Designing a nanobody against partition protein A

The surface this nanobody covers on partition protein A from Coriobacteriia is formed by two helical stretches and their adjoining loops. One stretch is rich in basic side chains, while the other presents hydrophobic ones flanked by aspartates. All structures and binding outcomes described here are computed, and none comes from an experiment.

The target sequence is: MKTIVLVNQKGGVGKTTFADEIAWGLERRGREVGFINLDPQGGASHEQKTVEGEKAVTVVDTPGYLNDKLGGCVEVADIAIVPVEPSQRGLRAMKRTIQLITGVNPELEIGLIVNRYSDKRIIDRSFTDFLTADDLPILGCVPTAEAFKRGASFNRPVSEVQPGGRAADAIEGILDKVEAML

The starting nanobody is: QVQLVESGGGLVQAGGSLRLSCAASGRSFENFAMGWYRQAPGKQRELVAAINSGGRTNYGDFVKGRFTISRGNAKNTVYLQMNSLSVEDTAVYYCAAEWRVDGDDTEFLAEDIDYWGQGTQVTVSS

This is the structural model for those sequences.
């Protein structure tokens, strides 16, 4: 069994949305998926459940701040996914998050999701160029999309709300990368 | 994979001048703030000078107009012209770079630096 943690110390980066979408997406692909929400004030839409088995995957939506719960789940995790916005503040929060989690678990495999990304913005491309040159693996770049907001309101993945849209395509690309890490 | 390589350090008499250079490799640094920190034995690293992507500069208080930071047209080189050197300027000088696209912000904190050079020794004799 593998454990995936969604982590960023900065709020509003889409952490819970990606926790939901990754768990739903792995289930669509035929995996047994557990889901743990460690932030009871978070808005996770996926049901909480535990799973067993050699091929089972547990997705953990972590709290947005350092505490024993975050440290404990990072210590036992196999994969950390860090959502980040392509901005100076987003980069600083990502760096502090990576420093924290690698200090707890140096064996952790880390992947990034660049959220609210547009390839039409020079700053966004410069941001991803920086990440790539620094060997920070990017699992995907996700556009701003109303489909995520609508899906959260009805507990439905973006692939059901707007099939074939850019948001759904971005999530499928992230899932491909995540499965390669499992 | 990304390297900052300092040059131009050495021994100089008090009142003299040196010009430090820092060449960056592995990528373009045009969207980086770049600068210099120094560390004397037994002391903490301290800011000497920084220049952001917009060309705005920030200097440590001890510089008092003696040093000038600039960037080369190739964008991957930063220079520090040091004049009126005193024995108190003896230190290892480190090139530093931080991804920072905001051309108005001159902040350049050590904890935010993405890349450090290996350092070049500057020794000022009396």
């Amino acid at each position: 069994m593998k454990t995936i943690v969604l982590v960023n110390q900065k709020g509003g980066v889409g952490k819970t949305t990606f926790a939901d979408e990754i768990a739903w997406g792995l289930e669509r692909r035929g995996r047994e998926v557990g889901f743990i929400n460690l932030d009871p004030q978070g808005g996770a839409s996926h049901e909480q459940k535990t799973v067993e088995g050699e091929k089972a995957v547990t997705v953990v939506d972590t709290p947005g701040y350092l505490n024993d719960k975050l440290g404990g789940c990072v210590e036992v995790a196999d994969i950390a996914i860090v959502p980040v916005e392509p901005s100076q503040r987003g980069l600083r929060a990502m760096k502090r998050t990576i420093q924290l989690i690698t200090g707890v678990n140096p064996e952790l495999e880390i992947g990034l999701i660049v959220n609210r990304y547009s390839d039409k913005r020079i700053i966004d491309r410069s941001f991803t160029d920086f990440l790539t040159a620094d060997d920070l693996p990017i699992l995907g770049c996700v556009p701003t999309a109303e489909a995520f907001k609508r899906g959260a309101s009805f507990n439905r993945p973006v692939s059901e709300v707007q099939p074939g849209g850019r948001a759904a395509d971005a999530i499928e690309g992230i899932l491909d990368k995540v499965e390669a890490m499992l | 994979q990304v390297q900052l390589v300092e040059s131009g350090g050495g021994l100089v008499q008090a009142g003299g001048s040196l010009r430090l250079s820092c060449a960056a490799s592995g990528r373009s640094f045009e969207n980086f703030a770049m600068g210099w920190y120094r560390q004397a034995p037994g002391k903490q690293r301290e800011l000497v000078a920084a220049i952001n992507s917009g060309g705005r500069t920030n200097y440590g208080d001890f510089v008092k107009g003696r040093f000038t930071i600039s960037r080369g047209n190739a964008k991957n080189t930063v220079y520090l012209q040091m004049n009126s050197l005193s024995v108190e300027d003896t230190a290892v000088y480190y090139c530093a770079a931080e991804w920072r696209v905001d051309g108005d912000d001159t902040e350049f904190l050590a904890e935010d630096i993405d890349y450090w050079g290996q350092g070049t020794q500057v020794t000022v004799s009396s």

Numbering runs sequentially along each chain, without an antibody scheme. Initially, the binder's CDR3 lays Trp99 against target Leu91, Ile123, Phe127 and Phe130, while its acidic residues pair with target Arg92 and Lys95. Each variant is built on and compared with the best design so far, and only improvements are carried forward.

The predicted effect of Phe32→His, in CDR1, is unfavorable. The phenylalanine rests against target Phe130, whereas the histidine variant cannot be placed reliably. A smaller, more polar ring probably makes a poorer partner for that aromatic surface.

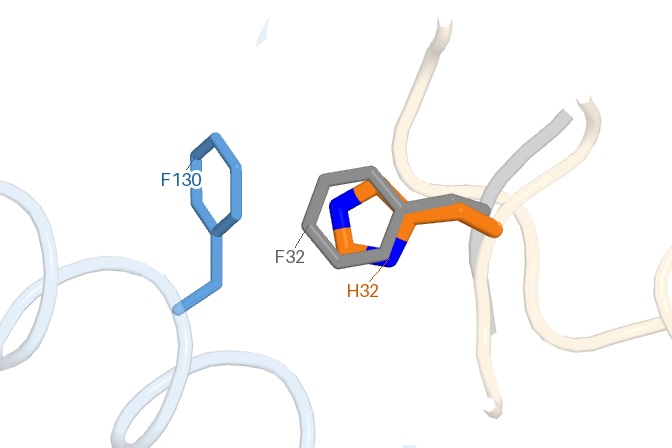
Phe32→His beside target Phe130, with the old side chain gray, the new one orange and the target blue. Each close-up shows one of several predicted models, with close polar atoms joined by dashes; a bond that most other predictions lack is treated as absent in the text.

In the Arg100→Asn variant, the modelled interaction with the target is preserved. This CDR3 arginine lies against target Gln88, close to the like charge of Arg92. Asparagine removes that charge and hydrogen-bonds to Gln88, but binder Trp99 loses its backbone bond to the same residue, so gains and losses may cancel.

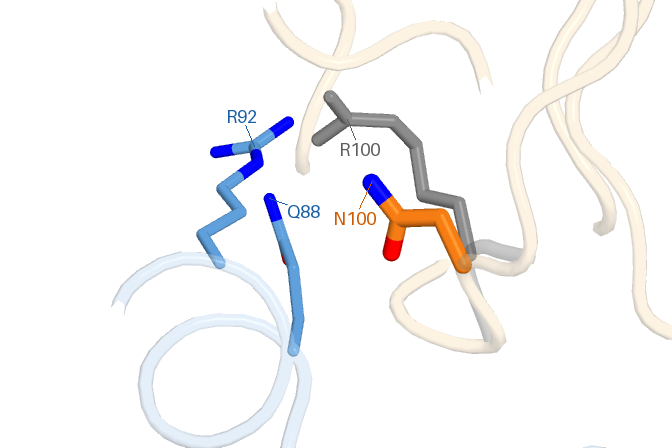
Arg100→Asn with target Gln88 and Arg92.

For Asn52→Ser, in CDR2, the predicted affinity improves, and the mutation is kept. Neither side chain touches the target steadily, so the effect appears indirect. Binder Val101 gains contact with target Ser87, Gln88 and Phe127, while CDR1 gives up contacts with Ser126 and Phe130.

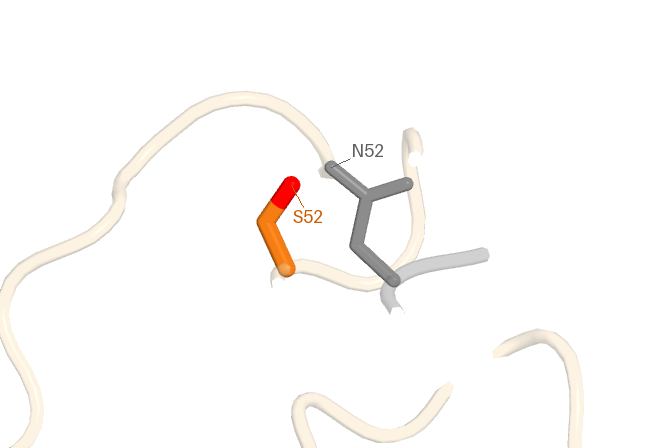
Asn52→Ser, with no target residue close enough to draw.

Introduced into the best design so far, Arg100→Gln tightens predicted binding and is also kept. Glutamine only grazes the target, but binder Val101 now reaches target Pro86, and binder Asp102 makes a backbone hydrogen bond to Gln88. Relief of repulsion from target Arg92 may help, though asparagine removed the same charge in the earlier background without benefit.

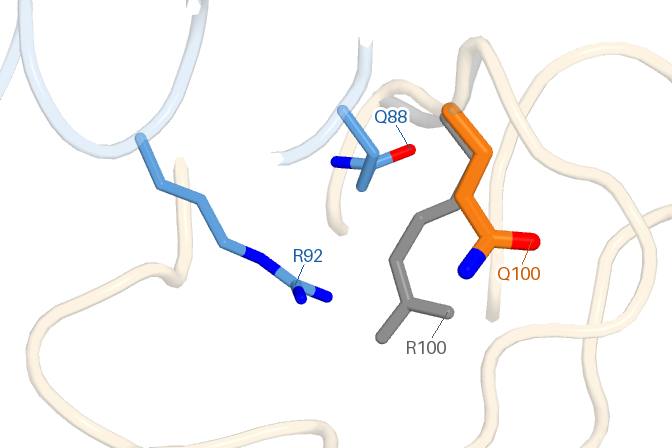
Arg100→Gln with target Gln88 and Arg92.

According to the prediction, Val101→Ile makes the binder worse at holding the target. Valine sits among target Pro86, Ser87, Gln88, Ile123 and Phe127. Isoleucine exchanges Pro86 for Ser126, and binder Trp99 loses contact with Ser126 and Phe127, suggesting that the new side chain intrudes on the tryptophan.

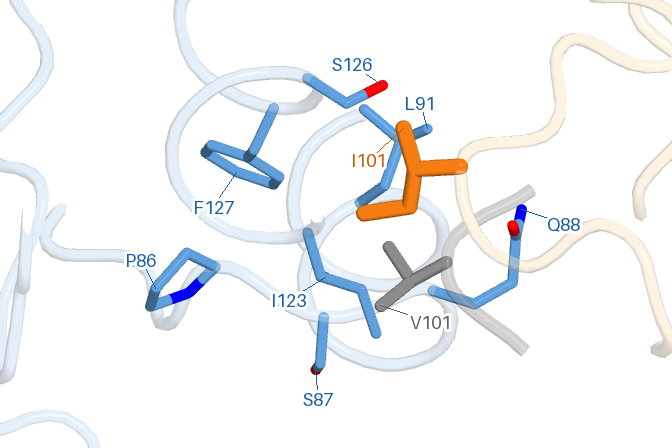
Val101→Ile among target Pro86, Ile123, Ser126 and Phe127.

Ser52→Thr has an unfavorable computed effect on binding. Like serine, threonine makes no steady target contact, yet CDR3 loses interactions with target Pro86, Gln88 and Arg92. The contacts do not reveal how an extra methyl group in CDR2 does this.

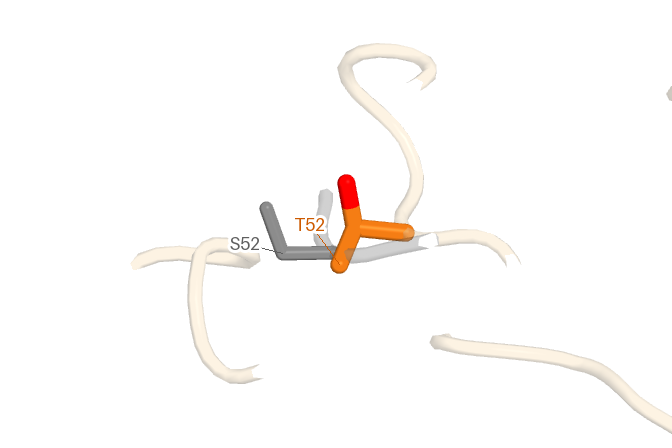
Ser52→Thr, with no target residue within drawing range.

With Glu111→Ser, the predicted interaction is essentially unchanged. This CDR3 glutamate merely brushes target Arg96 and Gln99, and serine has no lasting contact, so there seems little to lose.

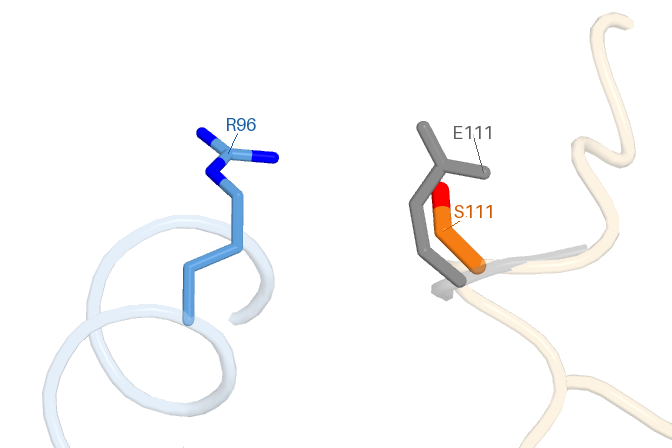
Glu111→Ser near target Arg96.

For Asp102→Tyr, the expected affinity declines. The ring finds target Ile123, but the backbone bond to Gln88 disappears, as do binder Val101's contact with Pro86 and binder Glu107's salt bridge to Arg92. The added packing apparently cannot pay for unsettling the loop.

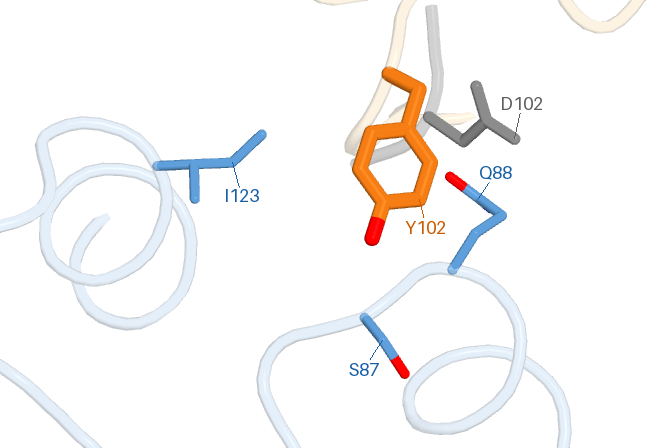
Asp102→Tyr with target Ser87, Gln88 and Ile123.

Placed further along CDR3, Asp105→Tyr preserves modelled binding. It trades a salt bridge with target Arg92 for packing against Gln88, and binder Glu98 loses its own bridge to Arg92. The new packing may compensate, and other binder carboxylates still engage the arginine.

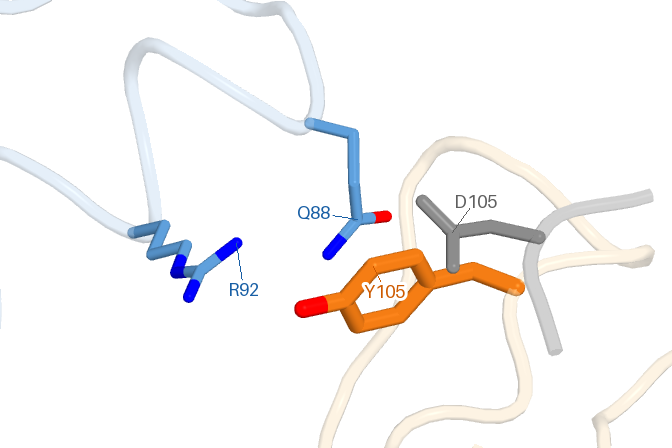
Asp105→Tyr with target Gln88 and Arg92.

Val101→Thr is predicted to leave the binder far worse at holding the target, and no dependable bound arrangement emerges. Threonine has nearly valine's shape but swaps a methyl for a hydroxyl, which would plausibly lack a partner beside target Ile123 and Phe127.

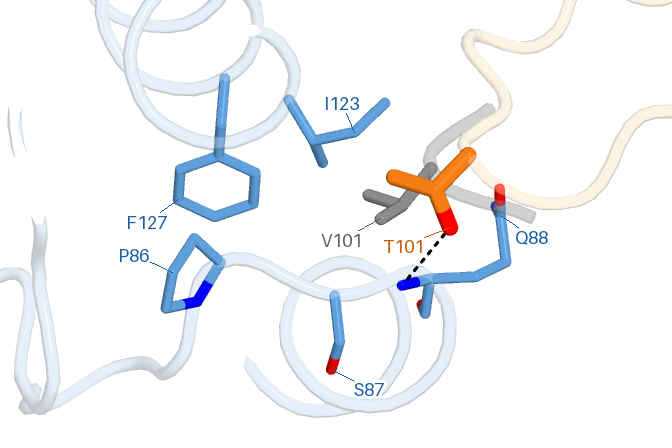
Val101→Thr among target Pro86, Gln88, Ile123 and Phe127.

The computed effect of Phe108→Trp on binding is neutral. The phenylalanine only skims target Arg92, and tryptophan finds no steady partner. Binder Glu107 gains a backbone bond to Arg92, but the ring itself seems peripheral to the interface.

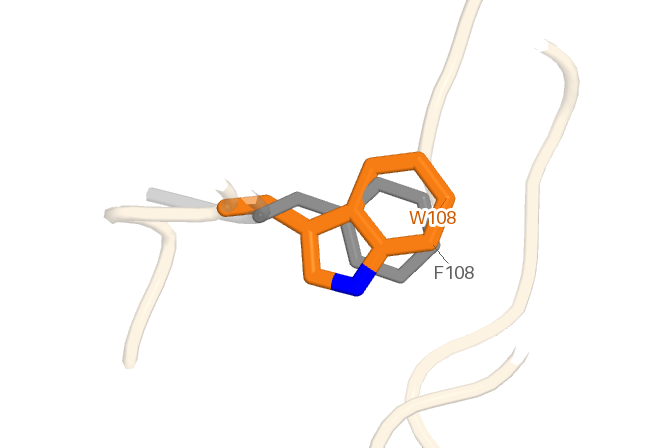
Phe108→Trp, with no target residue near enough to show.

In the Gln100→His variant, the predicted interaction is maintained. Histidine settles against target Gln88, which glutamine hardly reaches. Binder Trp99 gains a backbone bond to Gln88 but loses packing with target Leu91, Ser126 and Phe127, perhaps an even exchange.

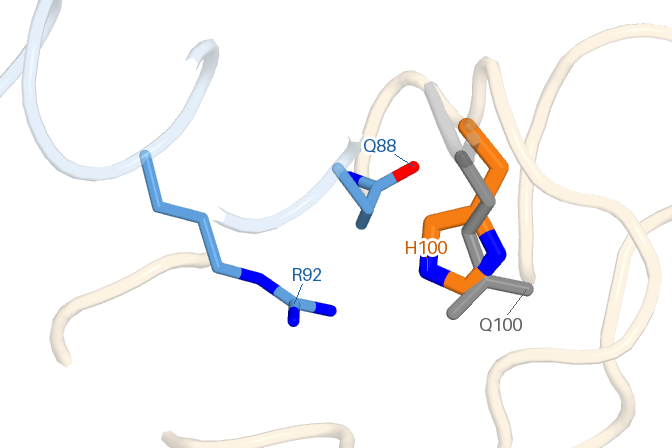
Gln100→His with target Gln88 and Arg92.

For Asp102→Leu, the modelled affinity falls sharply. Aspartate bonds through its backbone to target Gln88, while the leucine variant yields no trustworthy complex to inspect. Together with the tyrosine result, this suggests that the loop's bound shape prefers aspartate to a larger, more hydrophobic residue.

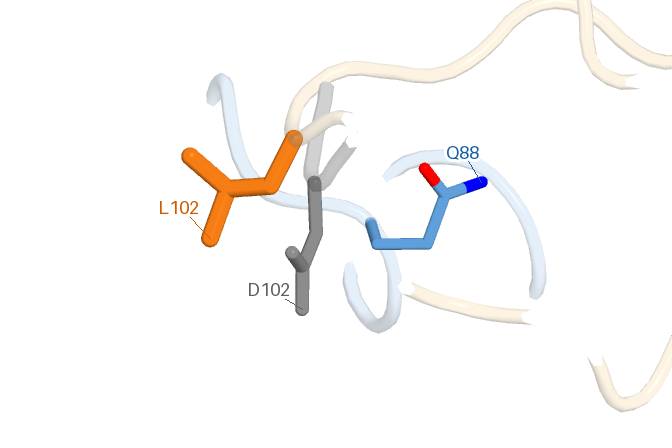
Asp102→Leu beside target Gln88, with the variant laid onto the earlier design's pose.

Built into the best design so far, Glu98→Gln greatly loosens predicted binding. At the start of CDR3, glutamate hydrogen-bonds to target Gln88 and pairs with Arg92, while the glutamine variant cannot be positioned with confidence. Charge probably matters here, but the salt bridge alone is an incomplete explanation, since Asp105→Tyr loses it at no apparent cost.

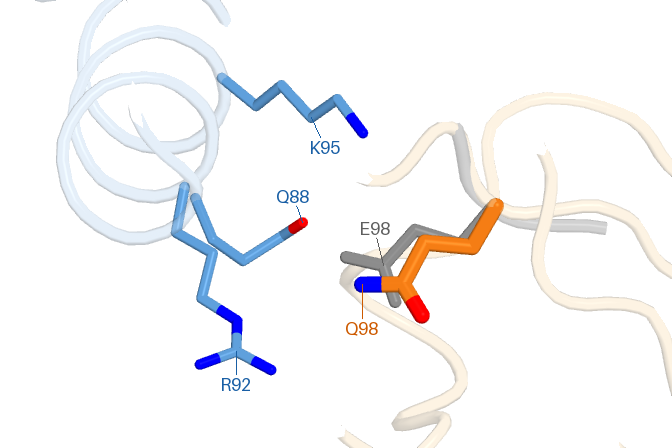
Glu98→Gln with target Gln88, Arg92 and Lys95.

According to the prediction, Val101→Tyr makes the binder far better at holding the target, and it is carried forward. Tyrosine retains all of valine's contacts and adds hydrogen bonds to target Asp124 and the backbone of Pro86. Binder Phe32 also returns to target Phe130. Unlike threonine, tyrosine can apparently cover the hydrophobic surface while delivering its hydroxyl to polar partners beyond it.

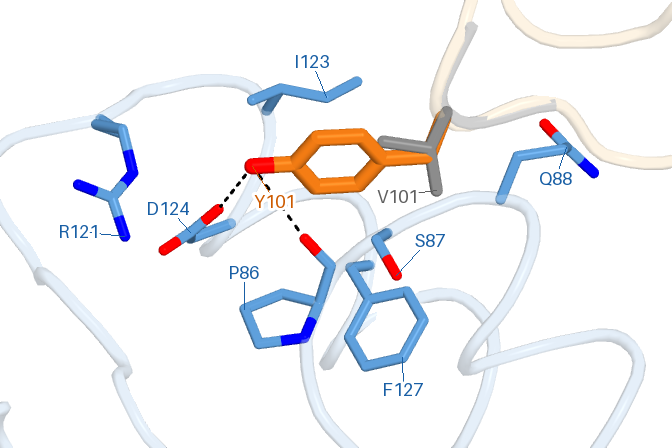
Val101→Tyr among target Pro86, Gln88, Ile123, Asp124 and Phe127.

Asp105→Trp has no appreciable effect on computed binding. The indole lies against target Gln88 and Arg89, while binder positions 105 and 98 both lose their salt bridges to Arg92. As with tyrosine here, packing seems to stand in for charge pairing without bettering it.

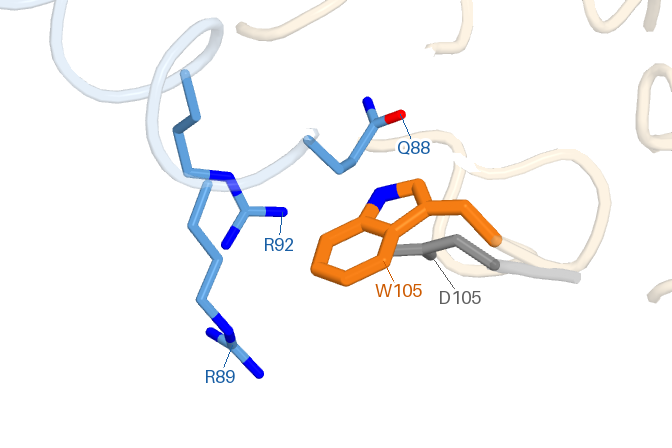
Asp105→Trp with target Gln88, Arg89 and Arg92.

In the Tyr101→Leu variant, the modelled interaction is much weakened. Leucine still contacts target Ile123 and Phe127 but cannot hydrogen-bond to Pro86 or Asp124. It also reaches target Leu91 and Ser126, while binder Trp99 loses contact with Ile123 and Ser126. The missing hydroxyl and competition with the tryptophan probably both contribute.

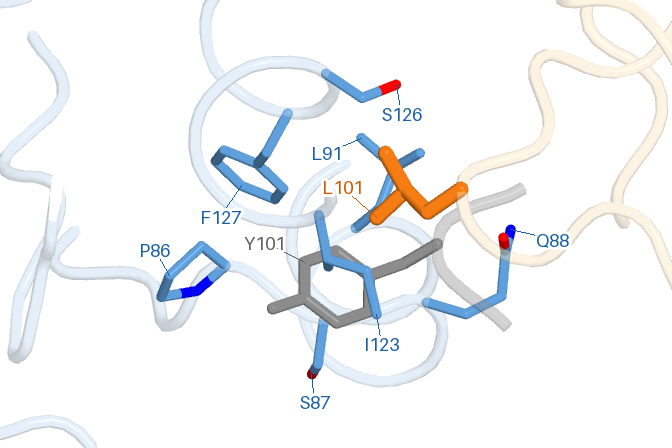
Tyr101→Leu among target Pro86, Leu91, Ile123, Ser126 and Phe127.

For Asp112→Glu, the predicted affinity declines. This CDR3 aspartate forms salt bridges with target Arg92 and Arg96, whereas glutamate pairs with Lys95 and Arg96, and binder Tyr101 loses contact with target Phe127. Since the charge is unchanged, the extra length probably disturbs how the loop sits.

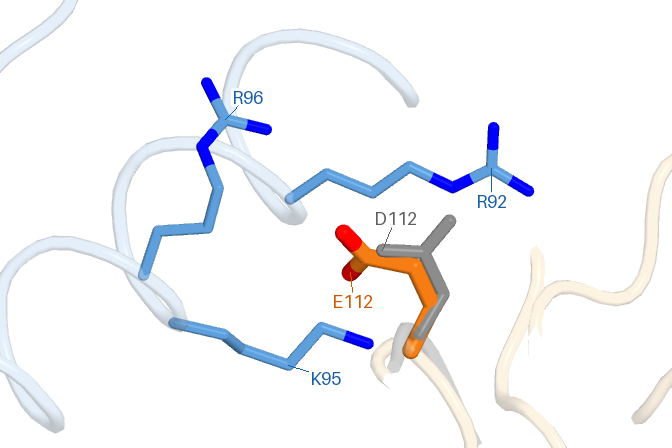
Asp112→Glu with target Arg92, Lys95 and Arg96.

The best design overall carries Asn52→Ser, Arg100→Gln and Val101→Tyr. It is predicted to bind far better than the starting nanobody, with a confidently modelled interface.

Its sequence is: QVQLVESGGGLVQAGGSLRLSCAASGRSFENFAMGWYRQAPGKQRELVAAISSGGRTNYGDFVKGRFTISRGNAKNTVYLQMNSLSVEDTAVYYCAAEWQYDGDDTEFLAEDIDYWGQGTQVTVSS

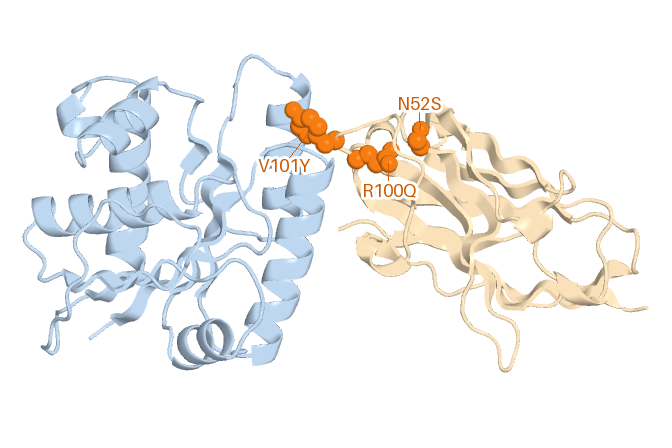
The final complex, with the target pale blue, the binder pale orange and the mutated side chains as orange spheres.

Against this target, the predictions favor a CDR3 that pairs an aromatic core with well-placed carboxylates. Binder Trp99 covers target Leu91, Ile123, Phe127 and Phe130, supported at Phe130 by binder Phe32. Position 101 is best served by tyrosine, which packs against Ile123 and Phe127 while hydrogen-bonding to target Pro86 and Asp124. Binder Glu98, Asp105, Glu107, Asp112 and Asp114 meet the basic patch of target Arg92, Lys95 and Arg96. Position 98 appears to need its charge and 112 the short reach of aspartate, whereas 105 accepts an aromatic ring.

Around that core, the predictions favor serine at binder position 52, glutamine or histidine at 100 and aspartate at 102, with some latitude at 108 and 111. They argue against histidine at 32, threonine at 52, arginine at 100, isoleucine, leucine or threonine at 101, and bulky hydrophobic residues at 102.